# Substitutions in a minibinder against a UspA domain-containing protein

The target is a UspA domain-containing protein from Bacillota.

Target sequence: MPNRLICYIIMNIINNKNKEAEVVYKKILVAFDNAEKAKKAVTTAIEIVKNSKGEICLLASVKMPSFISAASPNMIKALENDSRKHFTEVLKEYEDKIKEEGILASSVIFDESPGKAIVRYAEKEKFDLIVMGSGNRGSVERVLAGLGSVSNYVLQHAKCPVLIIKD

Starting minibinder: PTVEEIYRALLKILEKKNPEAADLFKKLYNSAKAGASQEELDGIMRELFKAFLKSTVDGAREYRSTAYLIIQKVKEEVARQ

In silico complex, binder last:
Amino acid sequence: MPNRLICYIIMNIINNKNKEAEVVYKKILVAFDNAEKAKKAVTTAIEIVKNSKGEICLLASVKMPSFISAASPNMIKALENDSRKHFTEVLKEYEDKIKEEGILASSVIFDESPGKAIVRYAEKEKFDLIVMGSGNRGSVERVLAGLGSVSNYVLQHAKCPVLIIKD
Amino acid sequence: PTVEEIYRALLKILEKKNPEAADLFKKLYNSAKAGASQEELDGIMRELFKAFLKSTVDGAREYRSTAYLIIQKVKEEVARQ
Repeated sequence: MPNRLICYIIMNIINNKNKEAEVVYKKILVAFDNAEKAKKAVTTAIEIVKNSKGEICLLASVKMPSFISAASPNMIKALENDSRKHFTEVLKEYEDKIKEEGILASSVIFDESPGKAIVRYAEKEKFDLIVMGSGNRGSVERVLAGLGSVSNYVLQHAKCPVLIIKD
Repeated sequence: PTVEEIYRALLKILEKKNPEAADLFKKLYNSAKAGASQEELDGIMRELFKAFLKSTVDGAREYRSTAYLIIQKVKEEVARQ
């Protein structure tokens, strides 16, 4: 059942390539939100750009949700700093792995909400493709998150193709 | 669903996926229900955040955000008493 949505996304990308014959994705933005889905997204992006010698940018957001008031203001700043330090180290590791494949790599860390950062940066820097994980779990996990899907926001607002990595 | 029901559902998920975070979340929830000081809650929250940062579990950012929202709601409930 879940594999059919992935098949539809892949078939649309393949069909677009066939229609243009020379469409090549060269500049890919990868949303880096957690280690497991981000690893799959990076691997997929590498496979796509190997044929074009393109470039990959990794994007992470350290923004704490605006509704979080369980922590003091000083603690919220400390959490954001801890998150920034973590992603600085992790993104550097993945940049190096991408560069070992002979691919141009960079990363950015923003303090904007993830969906807005992805859409804004993809448009500003003229990325050809956004690759990101899905937030789709079971309905219980989605309710527990209490947040709209970052992927739903990106799919609604992005002006370039979006490839969703599913389970 | 009530705040407690959401808490128990998230705790059950974390117990399987990130036991360290589950232990810290439970401690944080119980401390918040007991009316612990903001300083004590902040300390536990930072340790919980570190446990979430170490997690490779898909959706960890959403679980983290939900955990803190739950604690915010508990604090609001305690403050109304």

All structures and effects on binding described here are computed predictions, not measurements.

## The binding face of helices 3 and 4

With the starting design as the incumbent, the predicted binding outcome for p.Asp42Ser is a large loss. Asp42, on binder helix 3, hydrogen bonds to both the backbone and side chain of target Ser72 and rests against target Met75. The candidate cannot be placed reliably on the target; serine may lack the reach and the paired oxygens for this arrangement.

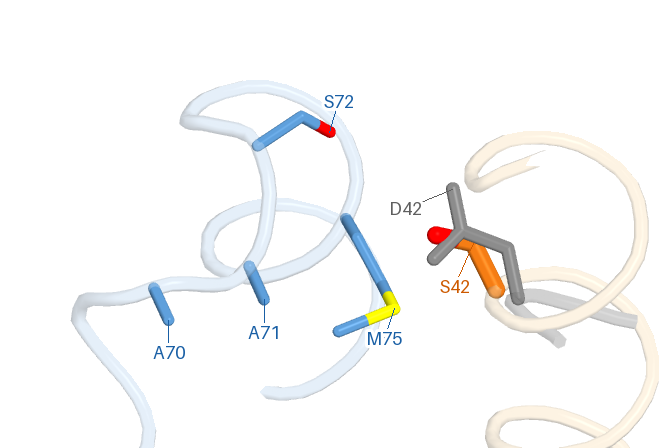
The p.Asp42Ser site, with the old side chain gray, the new one orange, and target Ala70, Ala71, Ser72 and Met75 blue. Each close-up shows one of several predicted models, with close polar atoms joined by dashes; the description keeps to bonds found in a majority of the models.

Per the model, p.Arg61Glu + p.Glu62Ile probably impairs recognition of the target. In the incumbent's helix 4, Arg61 hydrogen bonds to the backbone of target Ser61 and lies against Pro114, while Glu62 meets target Ala145. One charge is reversed and another removed, and without a dependable complex neither change can be singled out.

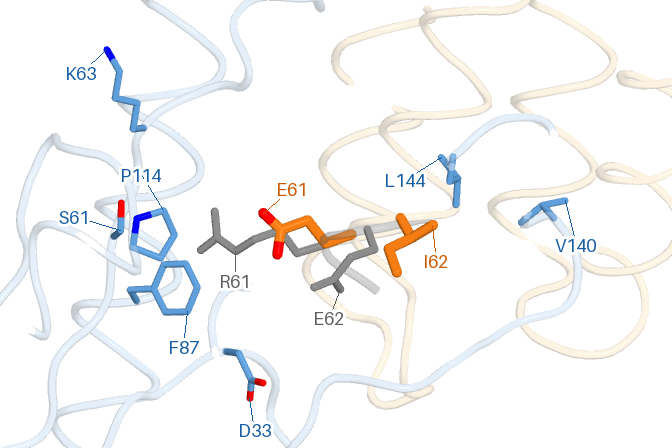
The p.Arg61Glu + p.Glu62Ile sites near target Ser61, Lys63, Pro114 and Leu144.

The computed effect of p.Tyr63Trp on binding, judged against the incumbent, is a steep reduction. Tyr63 on helix 4 only grazes target Glu141, and the candidate's position is uncertain, so the contacts do not explain the drop.

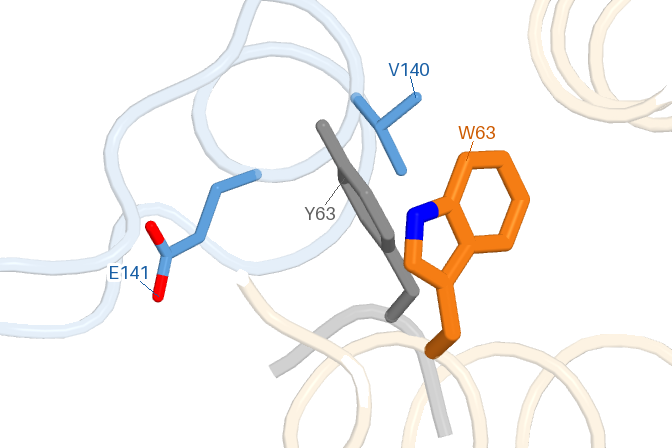
The p.Tyr63Trp site beside target Val140 and Glu141.

The prediction for p.Arg46Met places it far below the incumbent. Arg46 on helix 3 lies along target Met75 and Leu79 and ends in a salt bridge with target Asp82. No trustworthy complex emerges, but methionine could plausibly supply the nonpolar contact, which points to the missing charged tip.

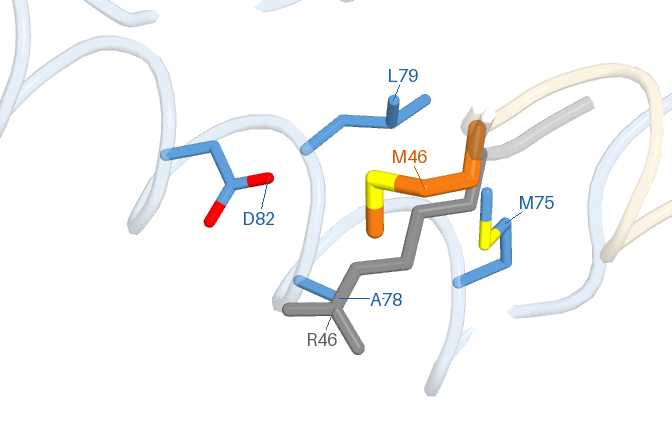
The p.Arg46Met site with target Met75, Ala78, Leu79 and Asp82.

Modeling suggests that, with p.Ala9Arg + p.Arg46Glu, the binder loses much of its affinity. Ala9 on helix 1 only brushes target Leu144, whereas glutamate at binder position 46 would face the like charge of target Asp82. Repulsion is a reasonable guess, though the binding mode is unresolved and the bulky Arg9 may contribute.

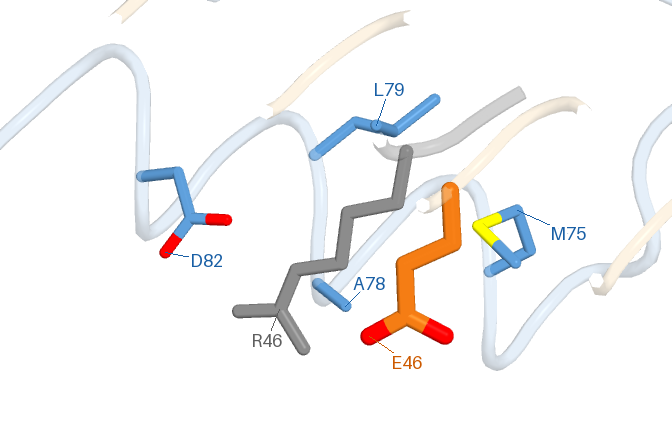
The p.Arg46Glu site facing target Met75, Leu79 and Asp82.

The pair p.Asp42Met + p.Phe49Trp appears highly detrimental to predicted binding. Methionine cannot reproduce the aspartate's hydrogen bonds to target Ser72. Further along helix 3, Phe49 sits among target Met64, Leu79, Asp82 and Ser83, where tryptophan may be too large. The candidate has no reliable placement, and the two effects cannot be separated.

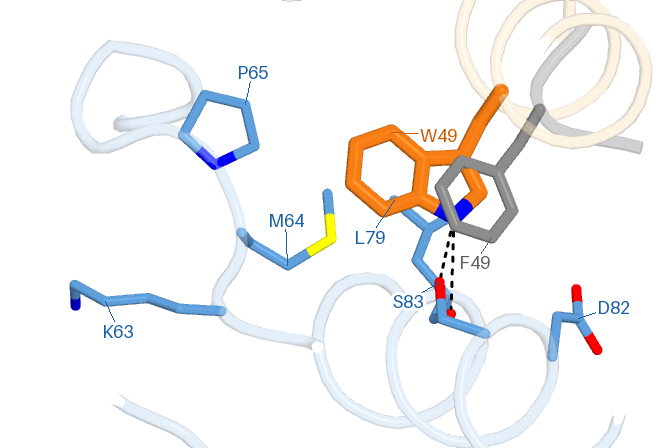
The p.Phe49Trp site among target Met64, Leu79, Asp82 and Ser83.

Against the incumbent, the expected binding outcome for p.Thr66Trp is a loss. Thr66 on helix 4 hydrogen bonds to the backbone of target Leu144. Tryptophan removes the hydroxyl and puts a large ring close to the target's main chain; either could matter, but the new contacts are uncertain.

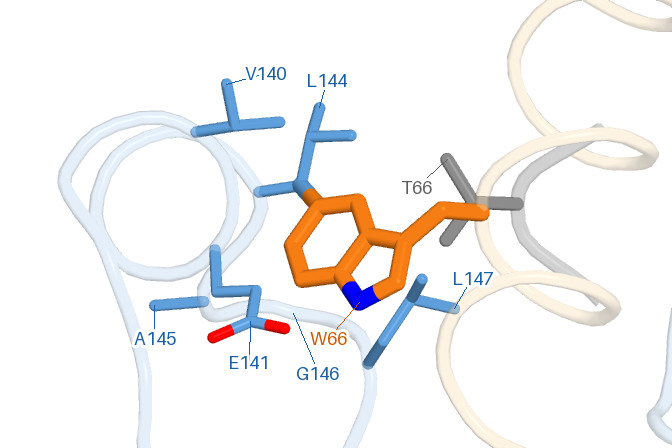
The p.Thr66Trp site near target Glu141, Leu144, Ala145 and Leu147.

According to the model, p.Arg46Val + p.Lys75Arg probably impairs recognition severely. Valine cannot form the salt bridge to target Asp82. Lys75 on helix 4 hydrogen bonds to the backbone of target Ala70, which arginine could in principle also do. Suspicion falls on position 46, although this poorly defined complex cannot confirm it.

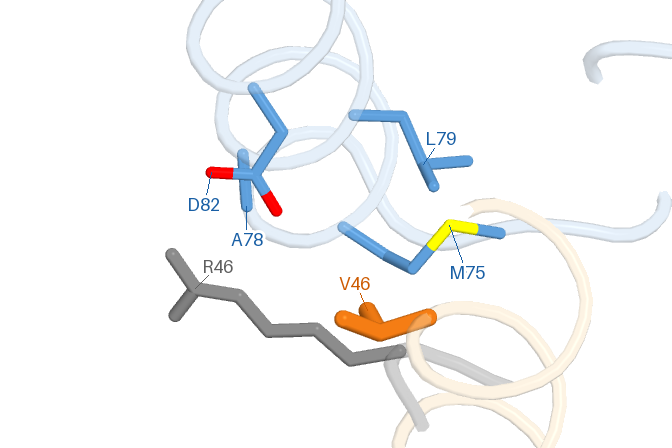
The p.Arg46Val site opposite target Met75, Leu79 and Asp82.

## Helix 3 and the target loop around Ala70

The predicted effect of p.Gln38Val is a large reduction in binding. Binder Gln38 hydrogen bonds to the backbone of target Ala70. Valine has no polar side-chain group and is less at home in a helix, either of which might explain why the model finds no convincing fit.

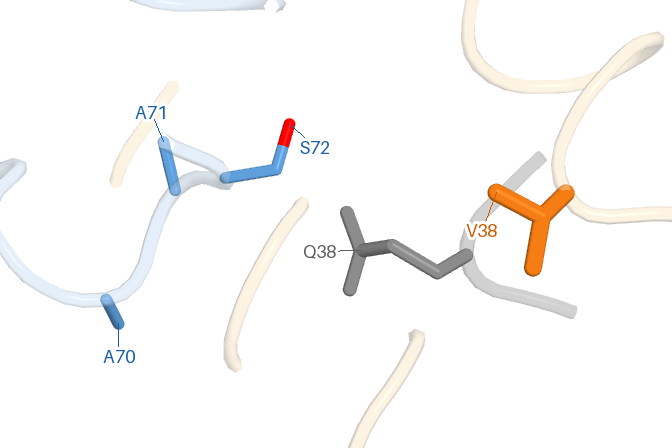
The p.Gln38Val site next to target Ala70, Ala71 and Ser72.

The model ranks p.Met45Ile above the incumbent. Binder Ile45 touches target Ala70 and Ala71 just as methionine does, and elsewhere binder Leu53 loses contact with target Asp82, so the contacts alone do not account for the gain. A stiffer, branched side chain may sit better against the two alanines. This candidate becomes the incumbent.

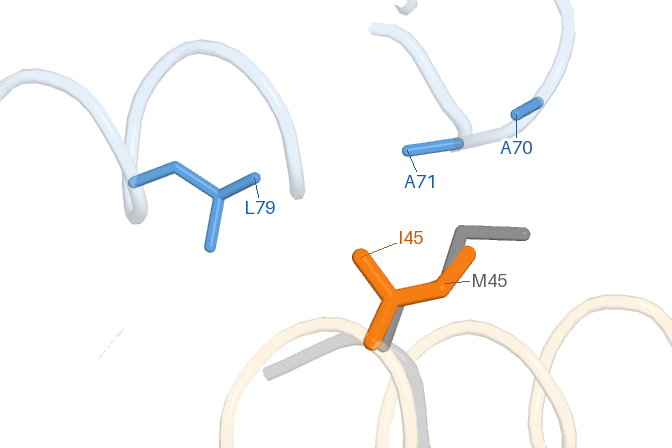
The p.Met45Ile site with target Ala70, Ala71 and Leu79.

With p.Asp42Leu added to the Ile45 design, modeling suggests a sharp loss of affinity. Leucine resembles aspartate in shape but cannot hydrogen bond to target Ser72 through its side chain, and the binder's placement becomes unreliable. Together with the serine result, this implies that the carboxylate itself matters.

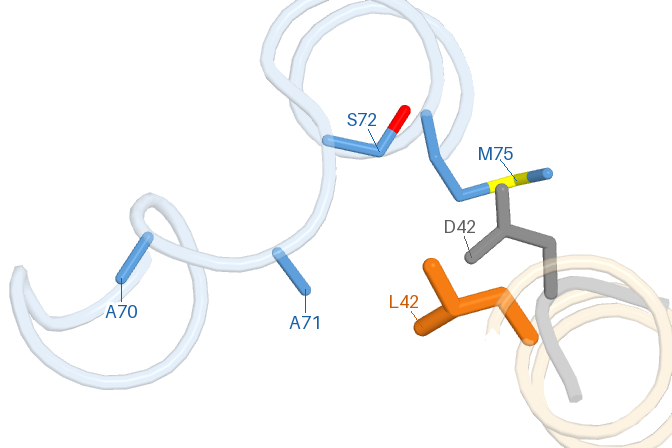
The p.Asp42Leu site beside target Ser72 and Met75.

In the prediction, p.Asp42Val + p.Arg46Val appears very damaging to binding. Helix 3 gives up the groups that engage both target Ser72 and target Asp82, and no well-defined complex results. That agrees with the single substitutions at each position.

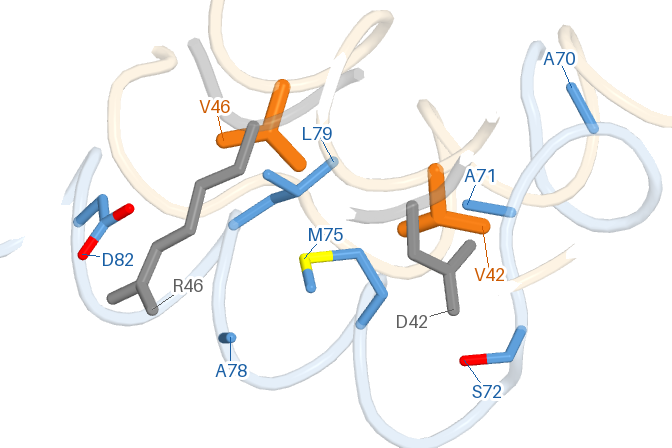
The p.Asp42Val + p.Arg46Val candidate laid onto the incumbent's pose, near target Ser72, Met75, Leu79 and Asp82.

## The nonpolar surface and its polar margins

The computed binding outcome for p.Ser65Ile + p.Tyr68Leu, relative to the incumbent, is a large gain. On the incumbent's helix 4, Ser65 scarcely reaches target Leu147 and Tyr68 only skims target Ala70. Now Ile65 nestles against target Pro65 and Leu147, and Leu68 against target Ile68 and Ala70. Aliphatic side chains seem to suit these nonpolar loop residues, though neither substitution is tested alone.

Elsewhere, binder Ile45 reaches target Leu79, binder Leu53 regains target Asp82, and binder Thr56 adds a main-chain hydrogen bond with target Glu36. Both substitutions are carried forward with Ile45.

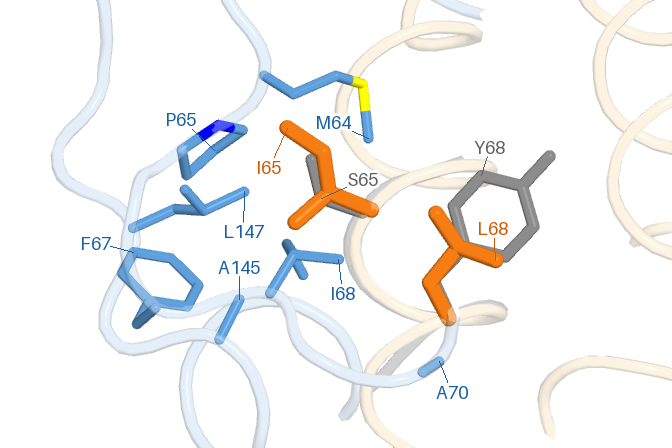
The p.Ser65Ile + p.Tyr68Leu sites among target Pro65, Ile68, Ala70 and Leu147.

Per the model, p.Arg46Ile probably weakens recognition greatly compared with the new incumbent. Ile46 still touches target Met75 but loses Leu79 and the Asp82 salt bridge. Binder Ile45, Leu53 and Thr56 also give up contacts, which gains at binder Arg61 and Gln72 evidently do not offset. Arginine's combination of length and positive charge again looks important.

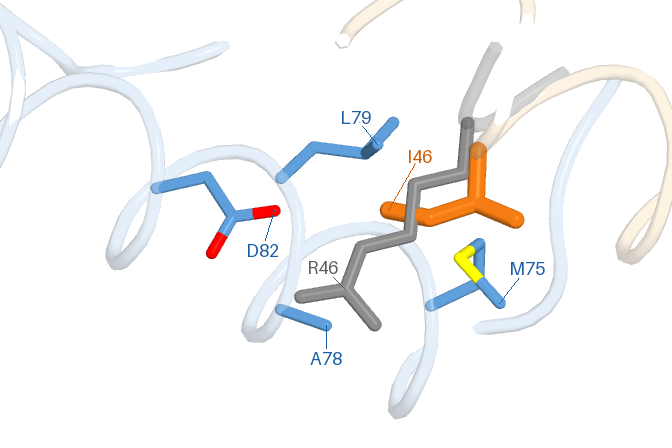
The p.Arg46Ile site with target Met75, Leu79 and Asp82.

The modeled effect of p.Leu69Phe on binding is about neutral. Leu69 on helix 4 lies against target Phe67, Ile68 and Ala145. Phenylalanine keeps these and adds target Leu144, while binder Leu68 slips off target Ala70. The site seems to accept a larger hydrophobe without rewarding it, and the incumbent keeps leucine.

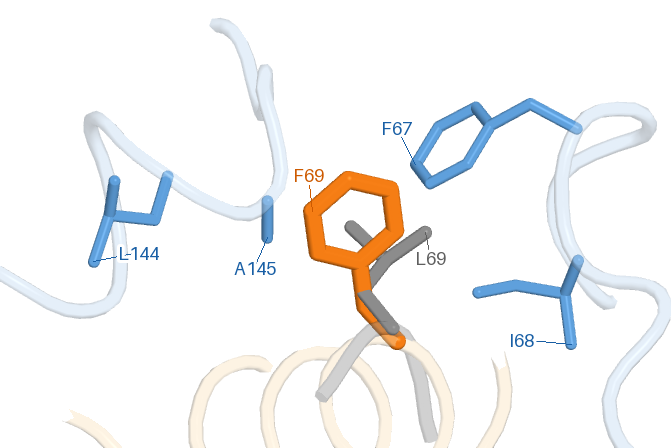
The p.Leu69Phe site among target Phe67, Ile68, Leu144 and Ala145.

The prediction puts p.Phe49Gln + p.Asp58His roughly level with the incumbent. Binder Gln49 retains target Leu79 but loses Met64 and Ser83. In the binder loop between helices 3 and 4, Asp58 hydrogen bonds to target Glu36, Lys37 and Asn136 but sits near the like charge of Asp167. His58 avoids that pairing and engages only target Glu36.

Binder Pro1, Arg61 and Glu62 gain contacts while Leu53 and Thr56 lose some. Relief of repulsion might balance the lost packing, or both substitutions may matter little. Neither is kept.

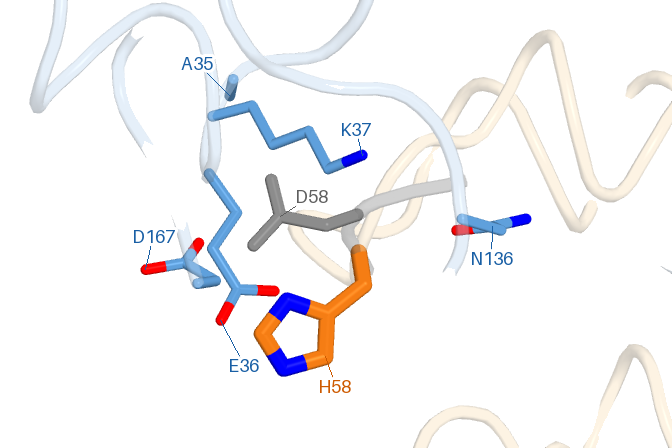
The p.Asp58His site near target Glu36, Lys37, Asn136 and Asp167.

Modeling suggests that, with p.Gln72Phe, the binder loses affinity. Gln72 on helix 4 hydrogen bonds to the backbone of target Phe67, Ser69 and Ala70, and to the Ser69 side chain. Phenylalanine merely leans on Ser69. Contacts also shift at binder Thr56, Asp58 and Arg61, but the likeliest cause is loss of the amide that holds this target loop. Glutamine stays.

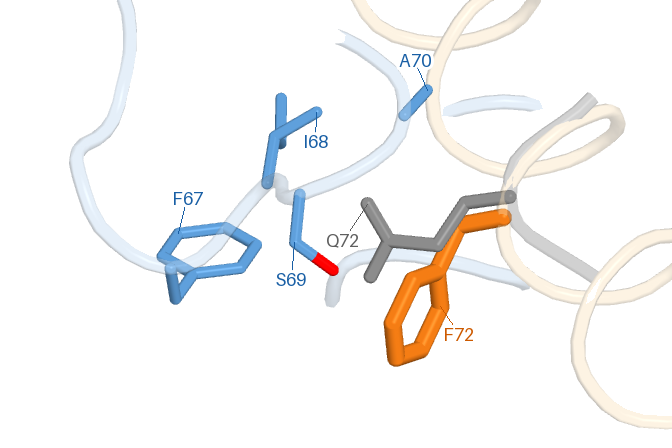
The p.Gln72Phe site along target Phe67, Ile68, Ser69 and Ala70.

## What this target wants from a binder

The best design of the series carries p.Met45Ile + p.Ser65Ile + p.Tyr68Leu. It ranks far above the start in predicted binding, with a confidently modeled interface.

Final sequence: PTVEEIYRALLKILEKKNPEAADLFKKLYNSAKAGASQEELDGIIRELFKAFLKSTVDGAREYRITALLIIQKVKEEVARQ

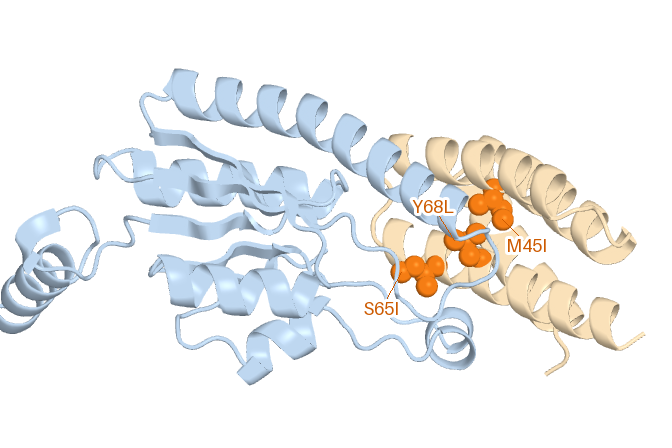
The whole final complex, with the target pale blue, the binder pale orange, and the side chains changed by p.Met45Ile + p.Ser65Ile + p.Tyr68Leu as orange spheres.

The predictions favor specific polar anchors on the binder: an aspartate at 42 for target Ser72, an arginine at 46 that crosses target Met75 and Leu79 to reach Asp82, and glutamines at 38 and 72 for the target backbone around Ala70. Alongside these they favor branched aliphatic side chains, with isoleucine at 45 against target Ala70 and Ala71, and the Ile65 and Leu68 pair against target Pro65, Ile68, Ala70 and Leu147.

Binder position 69 accepts leucine or phenylalanine, and positions 49 and 58 tolerate glutamine and histidine when changed together. The predictions argue against tryptophan at 63 or 66, against combining Glu61 with Ile62, and against shortening Asp42 to serine. Most consistently, they disfavor trading any of the polar anchors for a hydrophobic side chain.